A tryptophan on a helix of the target, directly after another tryptophan, offers a binder a broad aromatic face amid acidic side chains. The target is the ADP-ribose pyrophosphatase YjhB, a NUDIX family protein from Actinomycetes, and the binder is a 92-residue minibinder. All structures and outcomes here are computed predictions, untested by experiment.

Target sequence: MIRAGVVLLSEHGIAAIERVRDGRTYHVLPGGQVEDGESPAEAARREVHEELGLLVKIRAAVAVVHFGDSTQHYFVADMIGGEFGTGDGPELDSPVDSERGSYRAVWLPVTDLAACDLRPRPIATALQTAPDPWWLLEGWMETPVVLEESG

Starting binder: RSLVERLGRLDVKRAGISALFKLARAMKERPGEDKEKLIEEVVDEVSEDEELKEFLREFLRAVVEKGFSDPEEAKEELSELLEEFIEFYARQ

Folding the sequences together gives this model.
Amino acid sequence: MIRAGVVLLSEHGIAAIERVRDGRTYHVLPGGQVEDGESPAEAARREVHEELGLLVKIRAAVAVVHFGDSTQHYFVADMIGGEFGTGDGPELDSPVDSERGSYRAVWLPVTDLAACDLRPRPIATALQTAPDPWWLLEGWMETPVVLEESG
Amino acid sequence: RSLVERLGRLDVKRAGISALFKLARAMKERPGEDKEKLIEEVVDEVSEDEELKEFLREFLRAVVEKGFSDPEEAKEELSELLEEFIEFYARQ
Repeated sequence: MIRAGVVLLSEHGIAAIERVRDGRTYHVLPGGQVEDGESPAEAARREVHEELGLLVKIRAAVAVVHFGDSTQHYFVADMIGGEFGTGDGPELDSPVDSERGSYRAVWLPVTDLAACDLRPRPIATALQTAPDPWWLLEGWMETPVVLEESG
Repeated sequence: RSLVERLGRLDVKRAGISALFKLARAMKERPGEDKEKLIEEVVDEVSEDEELKEFLREFLRAVVEKGFSDPEEAKEELSELLEEFIEFYARQ
């Protein structure tokens, strides 16, 4: 299974999707499954629009995360348009009181990533512990990293 | 309005960091090439804004003069240098 997602860093922090399910709150980087006929970068751009309501320019691949038999490709992107929080993808239409929980787009301050349980954890940990997360991401754009997520 | 007020401090910083990493890669790939030529190529790749390009040229010339080639090995010094340039252009 191939998934694609985005690390979108701004003055407000890291863009994420908040999940509230059975009284538990956690966060995921925006992204989803790569569909037939699209590249991982195209999927990342599409998912950002669907989930966040943003138009982005993909700058470069920065990480590949292995999680079981899933391979997840992450890209750094720059916002070029749209309005944060206006996504309308299928996951955002779930009823608030459903067993599936709720979704919403949020900005997470980089200092809060671990406390917010941002997934994938290896990316969240690296961003939070870096003295300068933009410096970290520029280094990864030059030499993308391969990371492992444990279940 | 200064360059920094017009574009924002974060965006100027991001452009500086991006340019630094691109220059370091270019120098590693073409170690015998004229440094001014590499600087111009990098600056053009990073921005079309003429004022930002001048900022980047001056910053990268200072980086070359200090003799650092690996941004990760000299991160603290290069970060301080970039900050000094940002502060200078913020006062313009």

That tryptophan is the target's Trp135. The binder's second helix lays Ile17, Leu20 and Phe21 against it, and Lys75 reaches it from the fifth helix. Nearby, the binder's Lys13, Arg14 and Arg25 form salt bridges with the target's Asp132, Asp78 and Glu142, respectively. Each variant makes one substitution in the current lead, initially the starting binder, and is judged against that lead.

S18Y, in the second helix, is predicted to bind more weakly. The binder's Ser18 donates or accepts hydrogen bonds through a small hydroxyl group, here pairing with the target's Arg59. Tyrosine gives up that bond and rests against the target's Glu138. Its hydroxyl sits much farther from the backbone, probably too far to do the serine's job.

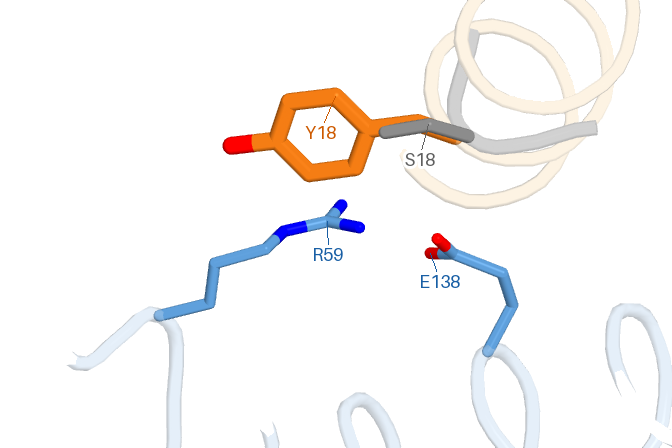
S18Y with the target's Arg59 and Glu138, showing the old side chain in gray, the new one in orange and target residues in blue. The close-ups each come from a single predicted structure, whose polar contacts are dashed; the text follows the consensus of the predictions, so the two can differ.

With R25F, farther along the same helix, the modelled interface deteriorates. Arg25 lies against the target's Glu142 and forms a salt bridge with it, whereas phenylalanine finds no lasting partner. An uncharged ring seems a poor replacement opposite a carboxylate.

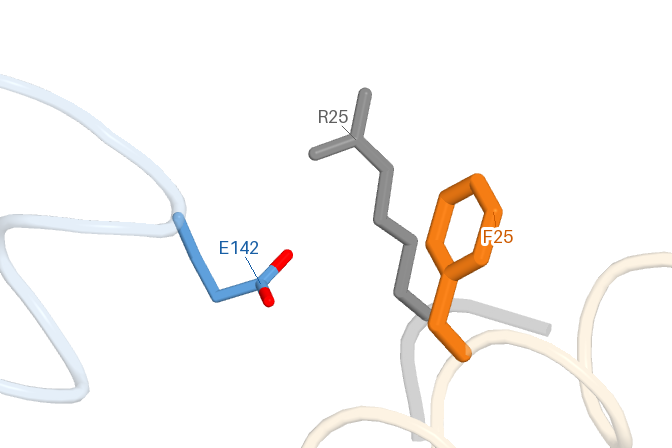
R25F beside the target's Glu142.

L20Y leaves predicted binding essentially unchanged. Tyrosine covers the target's Trp135, as leucine does. Elsewhere, the binder's Lys13 gains contact with the target's Trp134, while the binder's Glu83 comes close to the similarly charged Asp132 of the target. These effects may offset each other, and Leu20 stays.

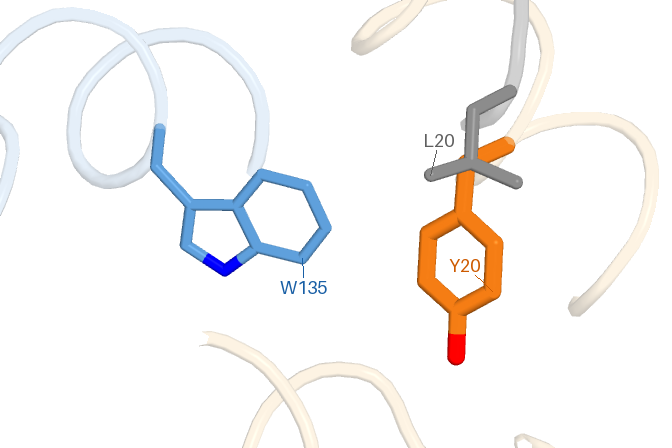
L20Y with the target's Trp135.

R14A weakens predicted binding. Arg14, in the second helix, has a mixed environment on the target: it touches Trp134 and pairs with Asp78, but also sits near the positive Arg59. Alanine keeps only the Trp134 contact. The binder's Glu72 gains a hydrogen bond to Trp135, and its Phe21 loses touch with Glu142. Relief from the repulsion apparently does not make up for losing the long side chain and its salt bridge.

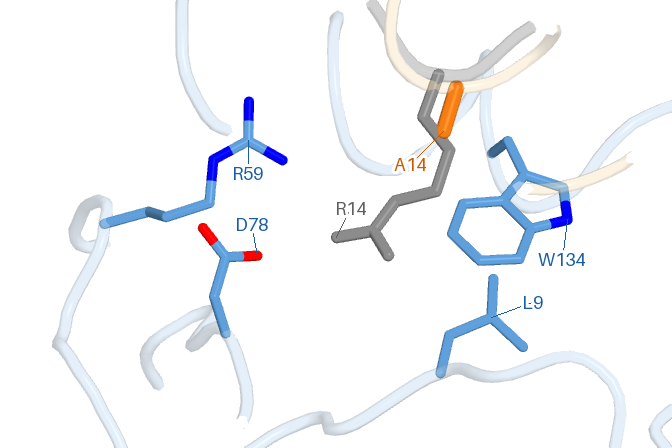
R14A among the target's Leu9, Arg59, Asp78 and Trp134.

The modelled interface also deteriorates with F21R. The Phe21 ring spans the target's Trp135, Glu138, Gly139 and Glu142. Arginine stays against the glutamates and forms a salt bridge with Glu142, but leaves Trp135 and Gly139. Glycine has no side chain, so it leaves room for a flat ring to approach the helix, and that fit seems worth more than a new charge pair.

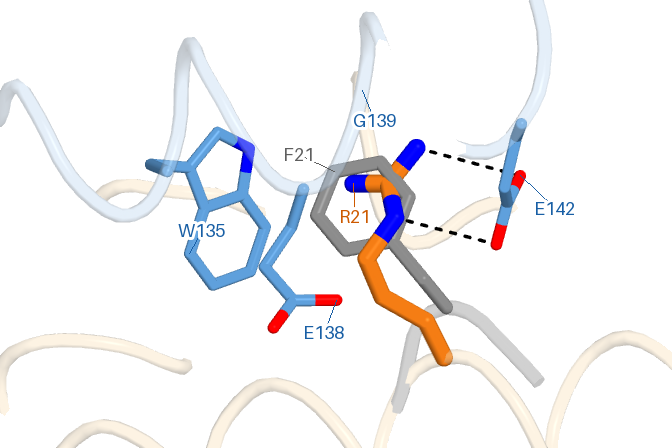
F21R against the target's Trp135, Glu138, Gly139 and Glu142.

R14Q is predicted to bind more weakly. Glutamine maintains contact with the target's Trp134 but, being neutral, loses both the attraction to Asp78 and the repulsion from Arg59. Its polar amide appears to offer nothing in place of the salt bridge.

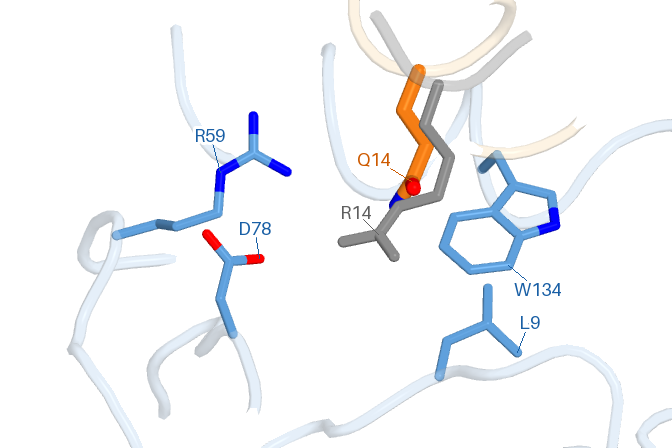
R14Q with the target's Leu9, Arg59, Asp78 and Trp134.

F21A makes predicted binding far weaker. With a methyl group replacing the ring that covers the target from Trp135 to Glu142, the binder has no reliably modelled position. No new contacts can be read from this, but it suggests that the ring anchors the interface.

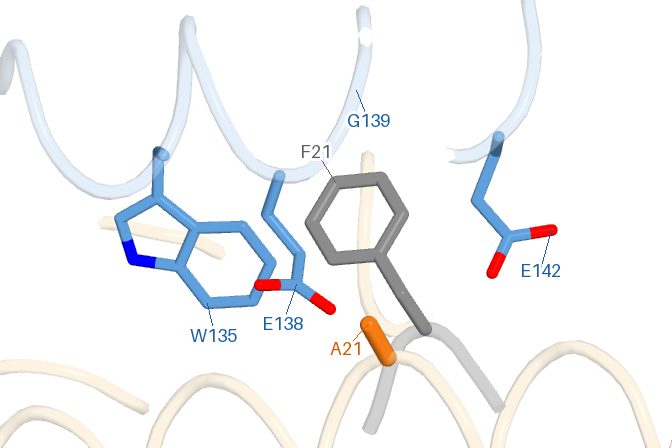
F21A and the target's Trp135, Glu138, Gly139 and Glu142.

For F21V, the prediction is weaker binding. Valine touches only the target's Glu142, losing Trp135, Glu138 and Gly139. It is hydrophobic like phenylalanine, but short and branched near the backbone, so reach and shape probably matter here as well as nonpolar character.

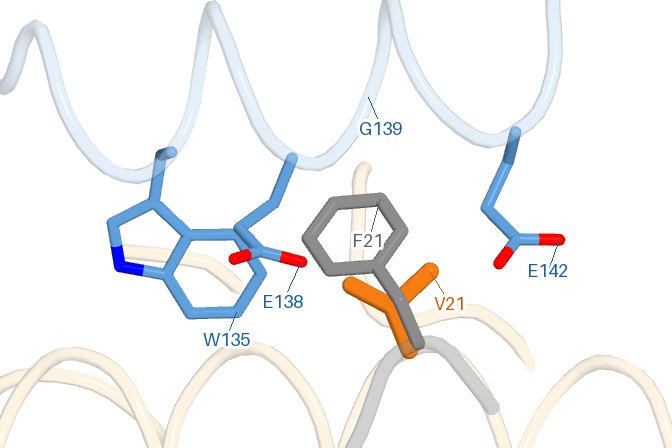
V21 replacing F21 in the F21V variant, with the target's Trp135, Glu138, Gly139 and Glu142.

L10K, early in the second helix, makes no appreciable difference to predicted binding. Leucine rests against Glu11 in a target loop, while lysine only grazes it, despite their opposite charges. The binder's Ser18 and Glu72 gain hydrogen bonds to the target's Glu138 and Trp135, respectively, and Phe21 loses Glu142. Position 10 looks tolerant, and the current lead remains the starting binder.

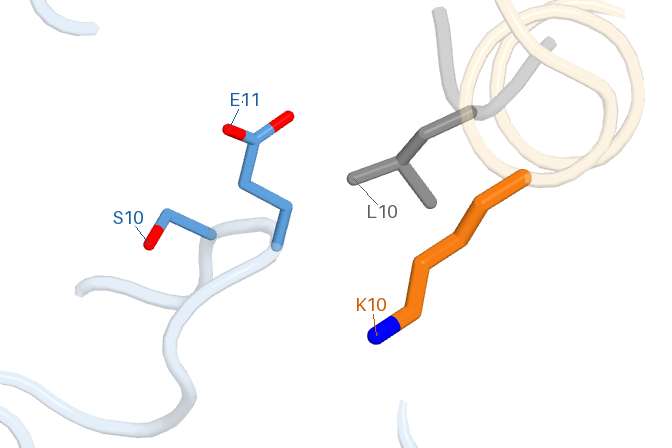
L10K near the target's Ser10 and Glu11.

With P71L, in the fifth helix, the modelled interface improves. Proline hardly reaches the target's Trp135, but leucine settles against it. The longer nonpolar side chain plausibly buries more of the tryptophan's indole ring, from a helix that has so far contributed little. This variant becomes the current lead.

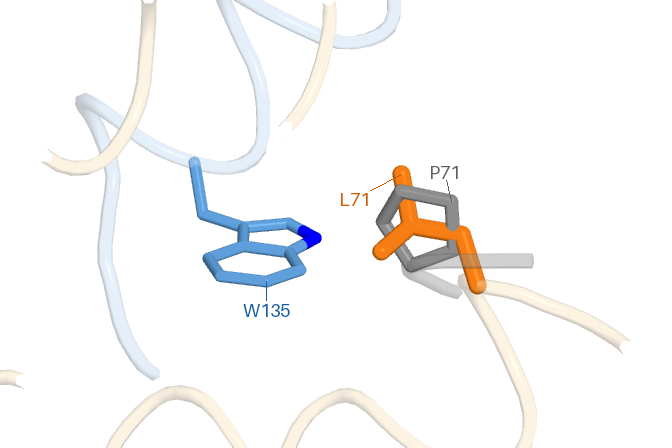
P71L next to the target's Trp135.

K75R, one turn along that helix, is predicted to bind more tightly. Lysine touches the target's Trp135, while arginine reaches Pro131 as well, and the binder's Glu72 gains a hydrogen bond to Trp135. Both side chains are positive, so the benefit probably comes from arginine's greater reach and flat guanidinium group, which suits ring surfaces. The current lead now carries Leu71 and Arg75.

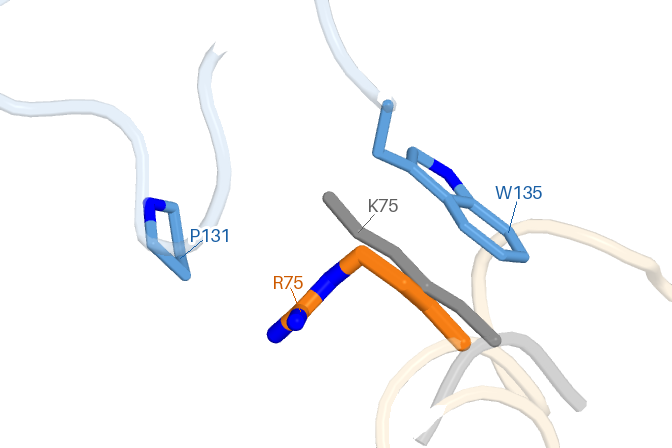
K75R with the target's Pro131 and Trp135.

R75P causes the modelled interface to deteriorate. Proline still touches the target's Trp135 but loses Pro131, and the binder's Leu71 and Glu72 both lose their contacts with Trp135. Proline cannot donate a backbone hydrogen bond, so it may distort the helix and displace these neighbors.

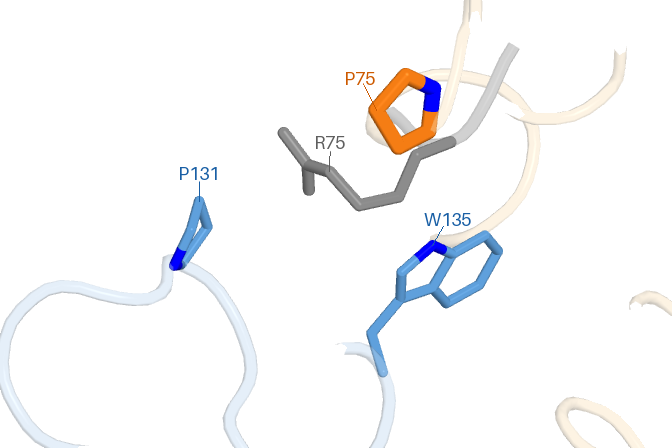
R75P beside the target's Pro131 and Trp135.

R14M tightens predicted binding. Methionine gives up arginine's salt bridge with the target's Asp78 and escapes the repulsion from Arg59. It keeps its side chain against Trp134 and adds a hydrogen bond to that residue involving the backbone, while the binder's Ser18 also bonds to Trp134. Alanine and glutamine remove the charge too, so neutrality alone cannot be the explanation. More likely, a flexible nonpolar chain lets the helix seat well against the tryptophan. Met14 joins Leu71 and Arg75 in the current lead.

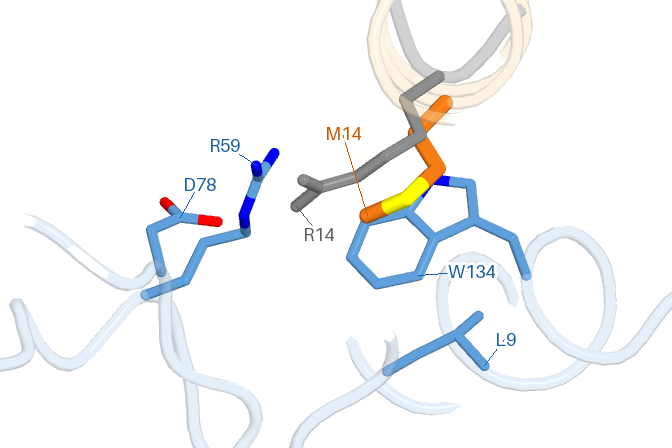
R14M among the target's Leu9, Arg59, Asp78 and Trp134.

M14L is predicted to bind far more weakly. Leucine still touches the target's Trp134, but the hydrogen bonds to it from positions 14 and 18 both disappear. The binder's Leu10 shifts from the target's Ser10 to Trp134, and Phe21 regains Glu142. These changes suggest that the branched side chain forces the helix into a different seat, even though it is close to methionine in size.

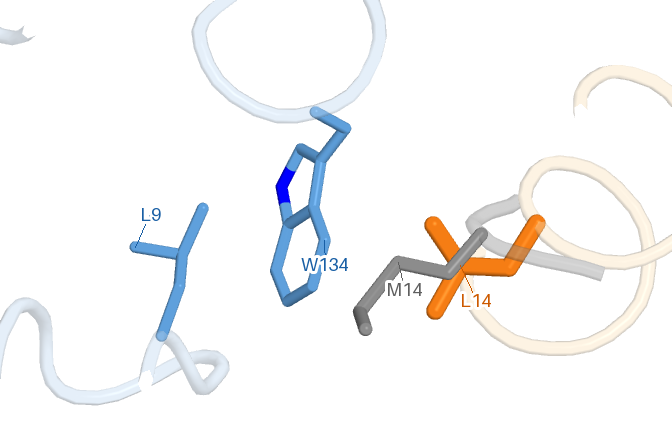
M14L with the target's Leu9 and Trp134.

With R75G, the modelled interface deteriorates sharply. Glycine removes the side chain that lies across the target's Pro131 and Trp135, and the binder can no longer be placed with confidence. Glycine also tends to destabilize helices, which may compound the loss.

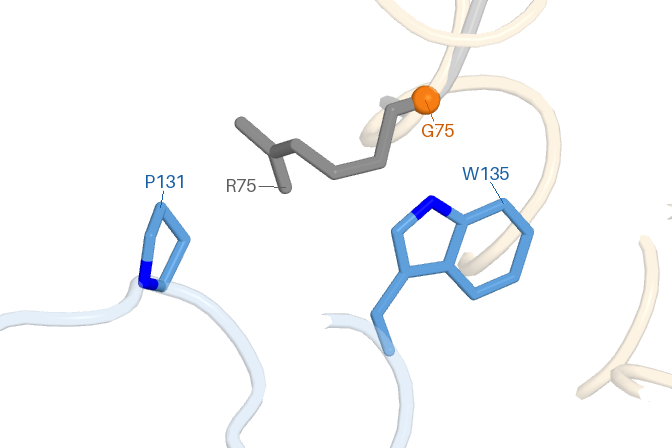
R75G and the target's Pro131 and Trp135.

Predicted binding is also far weaker for R75N. The short, polar asparagine holds neither Pro131 nor Trp135 of the target. The binder's Leu71 leaves Trp135, and Met14 and Ser18 lose their hydrogen bonds to Trp134. New contacts from the binder's Leu10 to Trp134, Phe21 to Glu142 and Leu78 to Trp135 do not compensate. Changes across both helices suggest that Arg75 helps set the orientation of the whole binder.

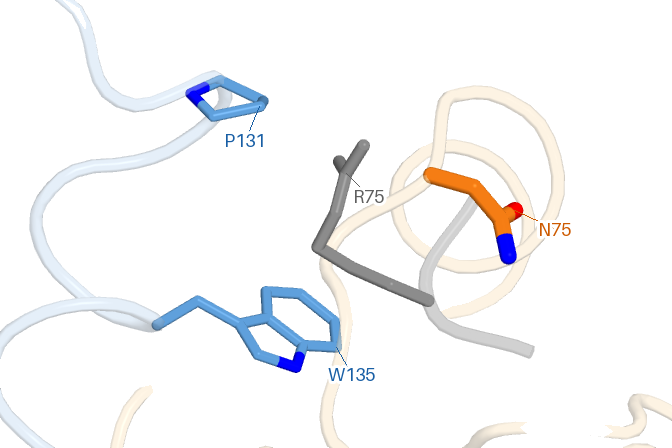
R75N near the target's Pro131 and Trp135.

R75M is predicted to bind far more weakly, and yields no dependable arrangement of the complex, so there are no new contacts to explain the result. Methionine is long but lacks the charge and flat end group that arginine brings to the target's Pro131 and Trp135. Length alone appears insufficient at this position.

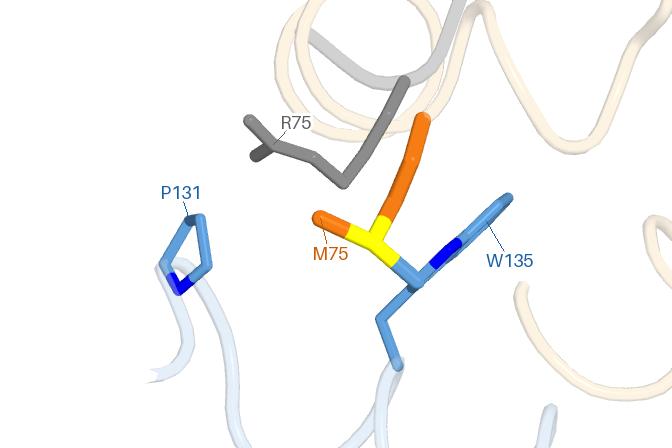
R75M with the target's Pro131 and Trp135.

The best design overall combines R14M, P71L and K75R. It is predicted to bind far more tightly than the starting binder, and its interface is modelled with confidence.

Final binder: RSLVERLGRLDVKMAGISALFKLARAMKERPGEDKEKLIEEVVDEVSEDEELKEFLREFLRAVVEKGFSDLEEAREELSELLEEFIEFYARQ

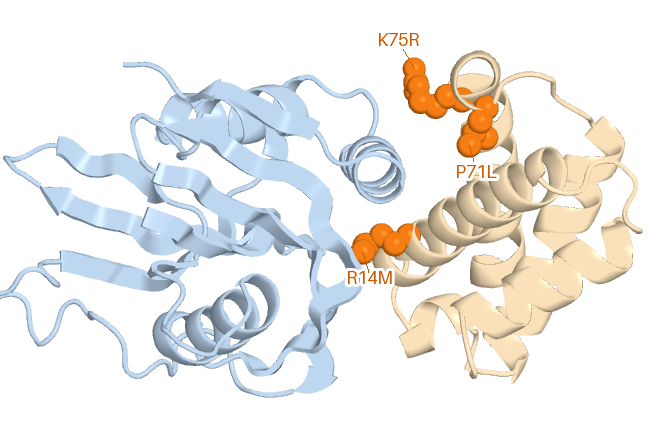
The whole final complex, with the target in pale blue, the binder in pale orange and the side chains that differ from the start as orange spheres.

The predictions favor a binder that surrounds the target's Trp135 from two helices. Ile17, Leu20 and Phe21 supply nonpolar surface from one, and Leu71, Glu72 and Arg75 supply packing and a hydrogen bond from the other. Position 21 does best with an aromatic ring spanning Trp135, Glu138 and Gly139. Position 75 does best with arginine, which also reaches Pro131, and position 71 prefers leucine to proline.

Beside the target's Trp134, the predictions favor flexible, unbranched methionine at position 14. They also favor a small hydroxyl at position 18, where serine in the final design bonds to the target's Arg59, Trp134 and Glu138. Positive side chains flank this patch, with Arg25 pairing with Glu142 and the untested Lys13 with Asp132. Positions 10 and 20 each tolerate the one alternative tried.

The changes the predictions disfavor are shrinking or charging Phe21, placing a bulky ring at 18 or 25, and using alanine, glutamine or leucine at 14. Proline, glycine, asparagine and methionine are all best avoided at 75. Around these tryptophans, the models reward a side chain's particular shape, and a similar size or hydrophobicity is no guarantee of a similar result.